# Minibinder design against a Sulfolobaceae carbon monoxide dehydrogenase

Target sequence: MNEISGKEEIRDKEVAIKILGNKDNLLKCTPNVTKVEGNKFTAEMKMGPLQIELEGEIRDFQVLNNEVKNVIEVSGPGIIITINTNVKVEDKYVEWHASYDVRGPLSNAIRKTIDSKAKEVTKEIIACTLSLINVSNNS

Starting binder: NEEKEEVRRIVKELLEDAKKHPKYTVRRSKGEIISWFEAAQYIGIFVINERFKPGSEDFKELTRELVKAFSQ

The two are predicted to dock like this:
Amino acid sequence: MNEISGKEEIRDKEVAIKILGNKDNLLKCTPNVTKVEGNKFTAEMKMGPLQIELEGEIRDFQVLNNEVKNVIEVSGPGIIITINTNVKVEDKYVEWHASYDVRGPLSNAIRKTIDSKAKEVTKEIIACTLSLINVSNNS
Amino acid sequence: NEEKEEVRRIVKELLEDAKKHPKYTVRRSKGEIISWFEAAQYIGIFVINERFKPGSEDFKELTRELVKAFSQ
Repeated sequence: MNEISGKEEIRDKEVAIKILGNKDNLLKCTPNVTKVEGNKFTAEMKMGPLQIELEGEIRDFQVLNNEVKNVIEVSGPGIIITINTNVKVEDKYVEWHASYDVRGPLSNAIRKTIDSKAKEVTKEIIACTLSLINVSNNS
Repeated sequence: NEEKEEVRRIVKELLEDAKKHPKYTVRRSKGEIISWFEAAQYIGIFVINERFKPGSEDFKELTRELVKAFSQ
């Protein structure tokens, strides 16, 4: 499955838009990041005894009214991962949708593992950003 | 059969990508840096081992083909 979605309660729409609209929070919530430089970052993916360095970039980051959209592209030897995320912020909840695509000969070689990992990473990013929203509301 | 052909396709794609990017490297868990070509060969063997029992005729056939392809 290449799509996941959810709906979560929030306390303050304007705080949610502010937190979600700051791409630094997206980077902070991206797991296994080793270096950040603007919209670009490096990360590592472990595959058995190998650690494969991936390079990523936040692209098409858009905040339009109550909706935040972004595309993250991550690439490395034999692999390209694209994650599209859309969050719609309402008064008392956010609705989020994410899709991911994994391509390249490395991904073909370990398709099931890579698909599962991409899904888990996407969920971690969403959970982390929602946590930031809720902590900020309590402050 | 279909599974052997799938493995052959994956190995070919790994080899072609490794040839296109001869300067790509991969780090081992102990810190050693190896070429993508060497890593791709290892990954190809991993794919065979995942899908065929070590010591089987299919495993031996595919492994021999992989070693030959990466030697050329």

The site comprised the target's strand and loop residues Lys46 to Ile52, loop residues Pro77, Gly78 and Pro105, and a helical stretch from Leu106 to Thr113. The 72-residue starting binder, the first working design, met it with two helices, a short strand and nearby loops. All structures and outcomes here were computed, not measured.

Design 1. With Ile10Val + Val26Glu, predicted binding was weaker than for the working design. Binder Ile10 in helix 1 had rested on target Ala109, and Val26 in strand 1 on target Leu50 and Ile52. No reliable pose emerged. A charge against those hydrocarbon side chains may have been costly, as may the shortening at position 10.

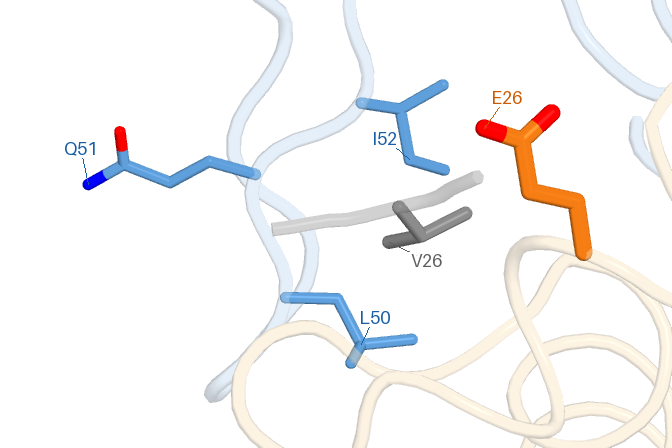
Val26Glu overlaid on the earlier pose by target Leu50, Gln51 and Ile52, with the old side chain gray, the new orange and the target blue. The close-ups each come from a single predicted structure, whose polar contacts are dashed; the discussion ignores those that don't recur across predictions.

Design 2. Carrying Arg27Ile + Trp36Glu + Phe46Gln, the modelled complex appeared far less stable and could not be placed with confidence. Binder Arg27 had formed a salt bridge with target Glu44, while Trp36 and Phe46 in helix 2 had covered target Pro77 and Ile110. Trading two aromatic rings for polar groups plausibly removed needed packing.

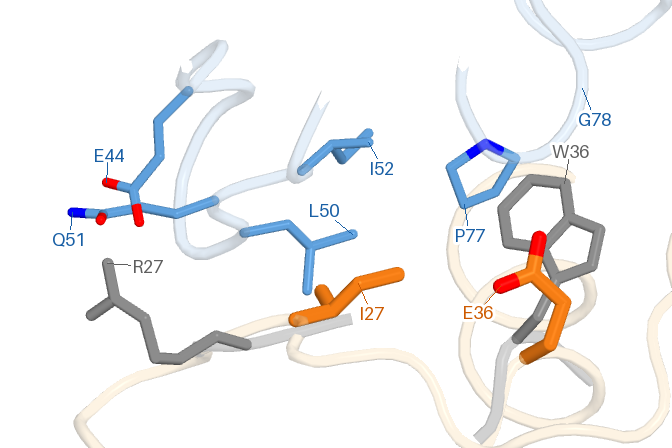
Arg27Ile + Trp36Glu overlaid on the earlier pose near target Glu44, Gln51 and Pro77.

Design 3. There was reason to expect Ser29Glu to leave binding about the same. This binder loop position kept its packing and backbone hydrogen bond with target Pro49, a bond that needs no particular side chain. The starting binder stayed.

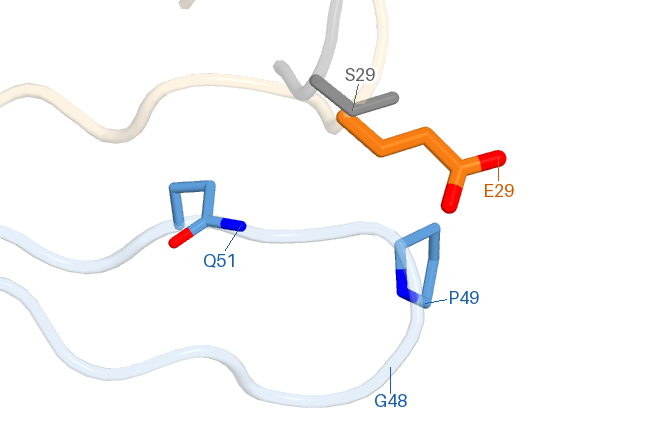
Ser29Glu beside target Gly48, Pro49 and Gln51.

Design 4. Glu50Gln counted as neutral for predicted binding and was not kept. Both side chains, on the binder's helix 2, only grazed target Ala109, so the charge apparently had little to do there.

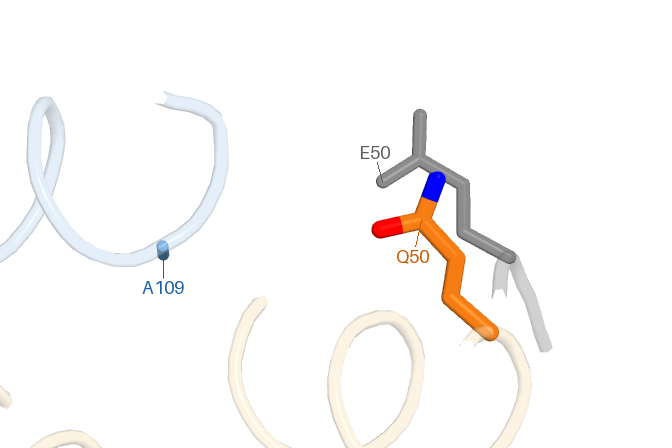
Glu50Gln near target Ala109.

Design 5. In the presence of Val7Leu, predicted binding was essentially unaffected. Neither residue at this helix 1 position held a lasting target contact. Binder Phe46 slipped off target Ile110 without evident cost, and the change was left out.

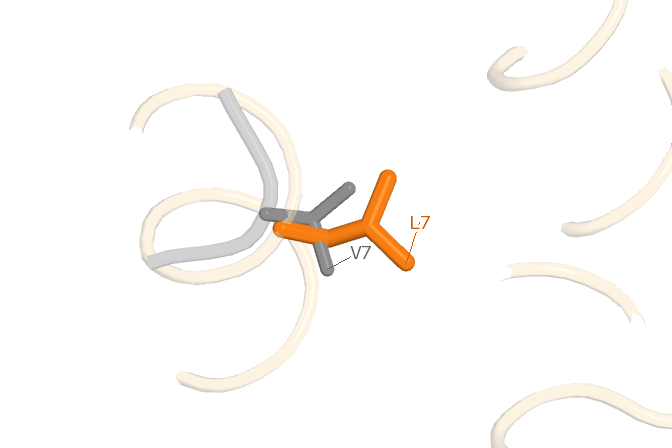
Val7Leu, with no target residue close enough to draw.

Design 6. Carrying Arg28Phe, the modelled complex appeared as stable as the working design, which stayed. The ring, on binder strand 1, lay against target Pro49 and Leu50, which arginine had only brushed. Binder Arg27 lost a hydrogen bond to target Gln51, but Designs 3 and 5 had also lost it harmlessly.

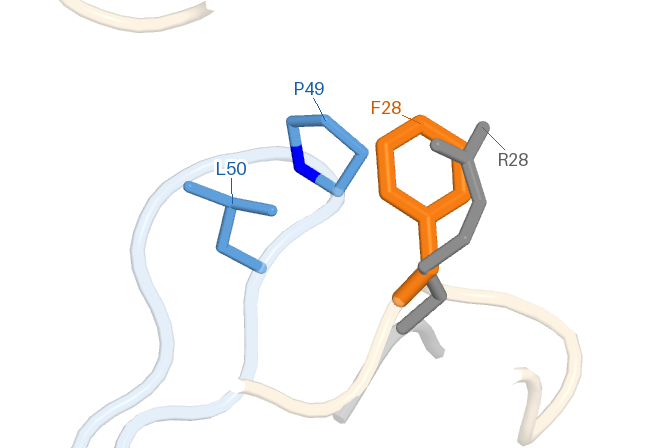
Arg28Phe beside target Pro49 and Leu50.

Design 7. Ile10Arg + Glu13Gly + Ala39Gly was expected to make binding much weaker. Binder Ile10 had touched target Ala109, Glu13 had hydrogen-bonded to target Asn108, and Ala39 had skimmed target Leu50. The new pose was uncertain. A long, charged residue may have fitted poorly, and the glycines may have loosened both helices.

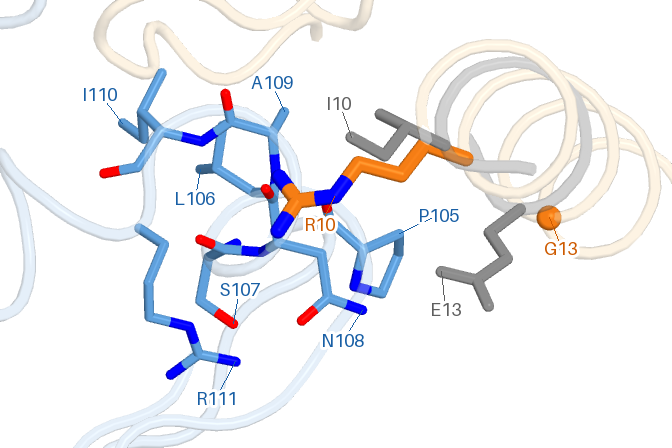
Ile10Arg + Glu13Gly overlaid on the earlier pose along target Pro105 to Arg111.

Design 8. Leu14Tyr + Ile43Gln + Phe46Tyr counted as a heavy loss for predicted binding, with no dependable pose. Binder Leu14 had met target Pro105, Ile43 had nestled among target Met47, Leu50 and Leu106, and Phe46 had met target Ile110. All three changes brought polar groups to nonpolar contacts, a likely but unseparated cost.

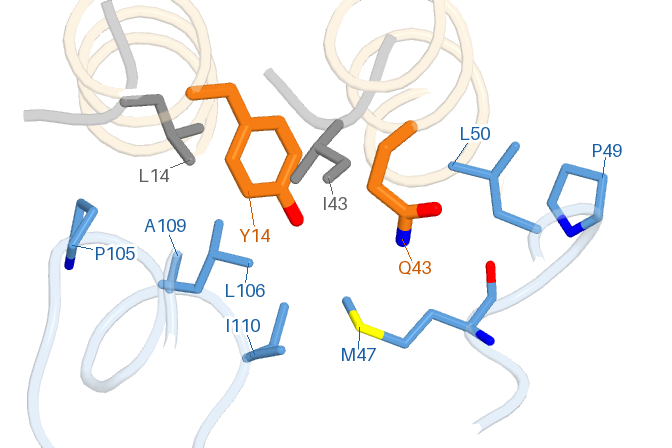
Ile43Gln + Leu14Tyr near target Met47, Leu50, Pro105 and Leu106.

Design 9. In the presence of Asp17Phe + Phe46His, predicted binding was enhanced. Binder Asp17 in helix 1 had touched target Pro105 and hydrogen-bonded to the target's Gly78 backbone. Phenylalanine gave up that bond but covered target Gly78, Pro105 and Leu106, a patch suited to a nonpolar ring. Binder His46 exchanged target Ile110 for packing on Met47 and a hydrogen bond to Thr113. Either change could have supplied the gain, and the pair entered the working design.

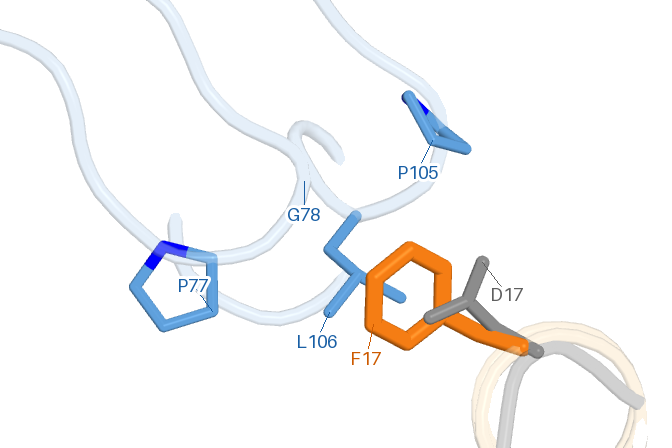
Asp17Phe by target Pro77, Gly78, Pro105 and Leu106, with the old binder overlaid on the new pose.

Design 10. Carrying Ser29Val, the modelled complex appeared more stable, and this became the working design. Valine gave up serine's side-chain hydrogen bond to target Pro49, kept the backbone one, and packed against target Lys46, Pro49 and Leu50. A compact nonpolar group seemed to suit this loop better than serine or glutamate. Binder Arg27 also regained its salt bridge to target Glu44, lost in Design 9.

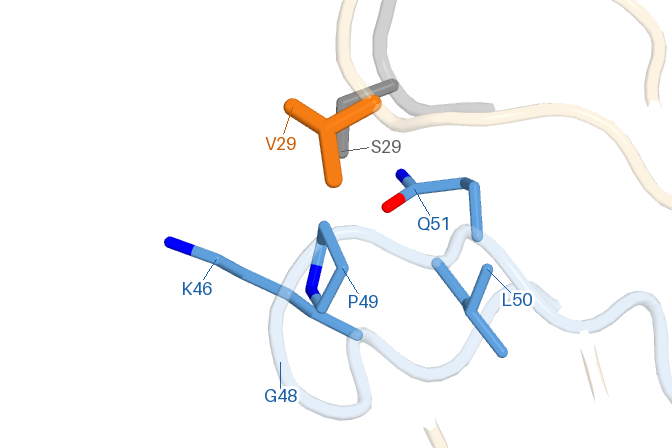
Ser29Val beside target Lys46, Pro49 and Leu50.

Design 11. Phe37Lys + Glu50Gln + Arg51Tyr, all in helix 2, was expected to make binding neither stronger nor weaker. Binder position 37 stayed clear of the target, and positions 50 and 51 still leaned on target Lys112. Gln50 kept one of two hydrogen bonds to target Thr113. None of the changes was retained.

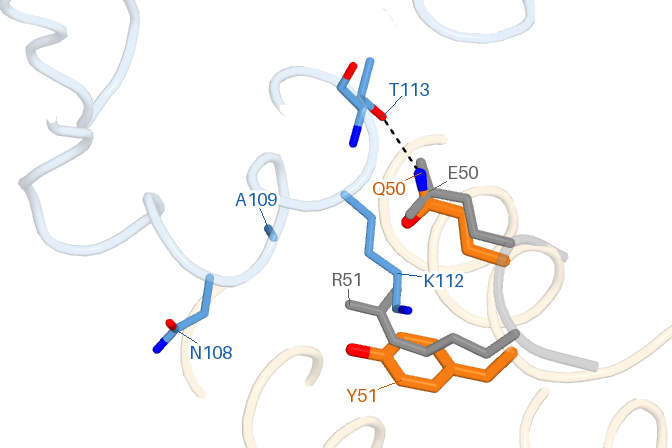
Glu50Gln + Arg51Tyr near target Lys112 and Thr113.

Design 12. Arg27Ala counted as neutral for predicted binding and was not adopted. The binder lost its salt bridge to target Glu44 and its backbone bond to target Gln51, while Leu14, Phe17 and Tyr24 gained packing on target Leu106 or Pro77. Either the polar links mattered little or the new packing compensated.

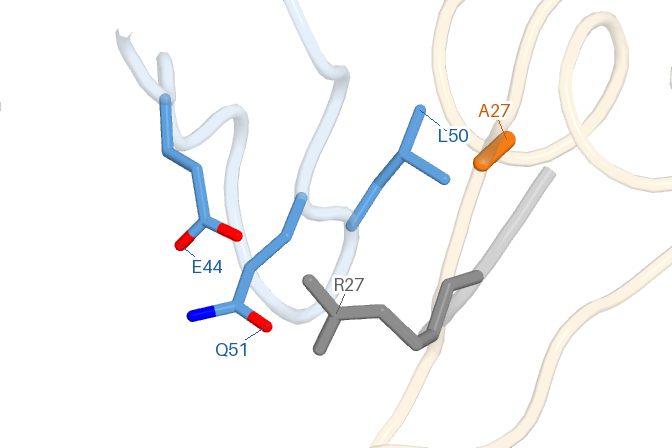
Arg27Ala near target Glu44, Leu50 and Gln51.

Design 13. With Arg51Tyr alone, predicted binding was diminished, and the change was dropped. Both side chains rested on target Lys112, so the contacts offered no explanation. The accompanying changes in Design 11 may have offset this cost.

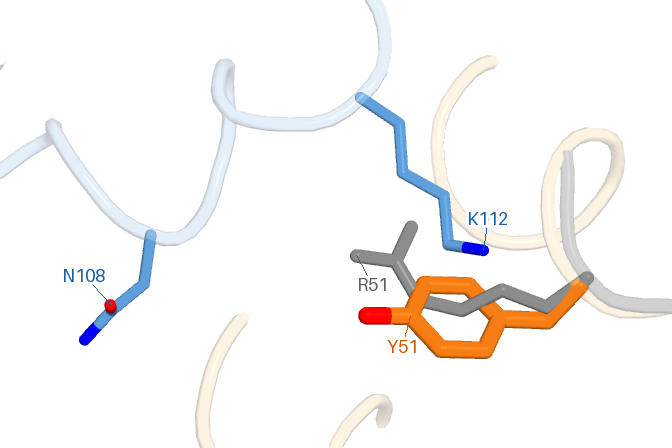
Arg51Tyr near target Asn108 and Lys112.

Design 14. Carrying Tyr24Arg + Ile34Val + Ile43Leu, the modelled complex appeared more stable. At binder position 43, leucine kept target Met47 and swapped target Leu50 for Ala109, while binder Trp36 picked up Leu50. Arg24, in a binder loop, just reached target Pro77, and Val34 in strand 2 lost a marginal touch on target Leu50. Repacking of the nonpolar centre was a plausible cause, though no change was isolated. All three joined the working design.

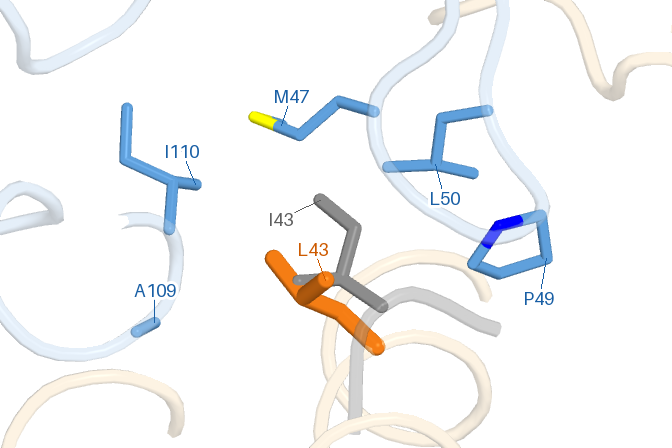
Ile43Leu among target Met47, Leu50, Ala109 and Ile110.

Design 15. There was reason to expect Tyr42Lys to make binding much weaker. The tyrosine on binder helix 2 had lain against target Pro49, whereas lysine found no steady partner, and binder Glu50 and Arg51 came away from target Lys112. Aromatic rings pack well on proline, and this one may have steadied the helix against the target. Tyrosine stayed.

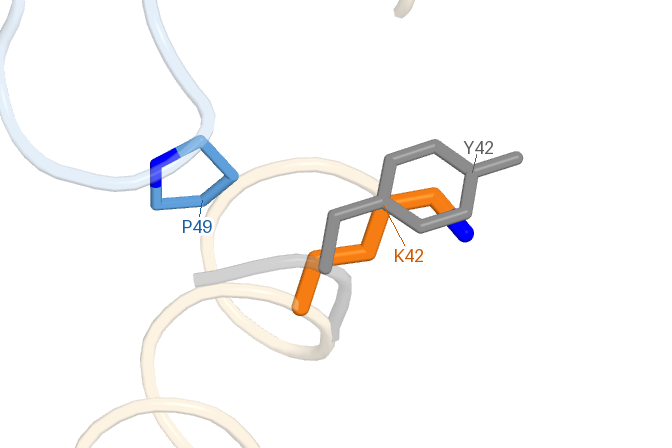
Tyr42Lys beside target Pro49.

Design 16. Ile10Leu + Val29Leu counted as a large loss for predicted binding and was discarded. Binder position 10 still met target Asn108 and Ala109, and Leu29 kept valine's contacts while adding target Gln51. However, binder Glu13 lost its hydrogen bond to target Asn108, and binder His46 left target Pro49. Altered shape at either position may have shifted the fit.

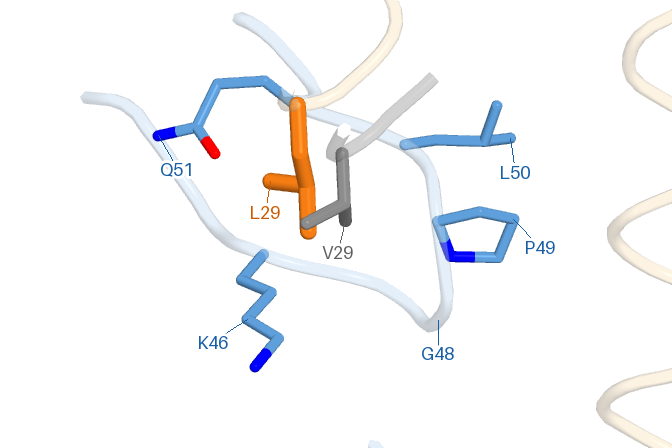
Val29Leu beside target Lys46, Pro49, Leu50 and Gln51.

Design 17. In the presence of Glu13Gln + Arg28Lys, predicted binding was diminished. Binder Gln13 only grazed target Asn108, to which glutamate had hydrogen-bonded, while Lys28 settled on target Pro49. Binder Trp36 and His46 lost packing on target Leu50 and Pro49, respectively. The missing bond, also absent in Design 16, may have contributed. Neither change was kept.

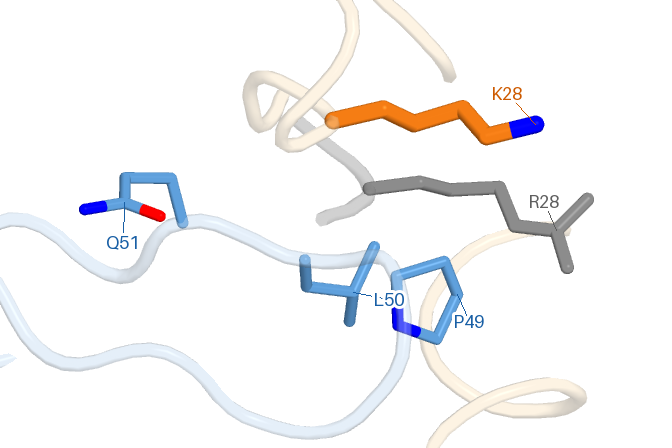
Arg28Lys near target Pro49, Leu50 and Gln51.

Design 14 was the best overall, with a confidently modelled interface and far better predicted binding than the start. It carried Asp17Phe + Tyr24Arg + Ser29Val + Ile34Val + Ile43Leu + Phe46His.

Final binder: NEEKEEVRRIVKELLEFAKKHPKRTVRRVKGEIVSWFEAAQYLGIHVINERFKPGSEDFKELTRELVKAFSQ

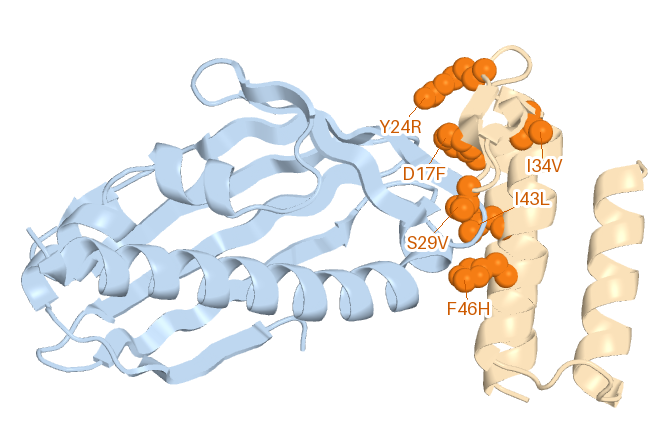
The final complex, with the target pale blue, the binder pale orange and side chains differing from the start as orange spheres.

The predictions favored nonpolar cover for this target. Binder Phe17 and Trp36 supplied rings over target Pro77 and Leu106, and Tyr42 and His46 flanked target Pro49. Aliphatic side chains filled the rest: binder Val26 and Val29 by target Leu50, Leu43 by target Met47, and Ile10, Leu14 and Val47 by target Ala109. Only Val29, Tyr42 and Arg51 were supported by single changes, while the other preferences rested on combinations or contacts.

At the edges, the models favored binder Glu13 for target Asn108 and Arg51 over tyrosine, despite its like charge beside target Lys112. Binder positions 7, 27, 28 and 50 tolerated the single changes tried. The predictions argued against lysine at binder position 42, helix glycines, polar or charged groups at 10, 26, 36 and 43, and paired leucines at 10 and 29, although all but the first were tried only in combination.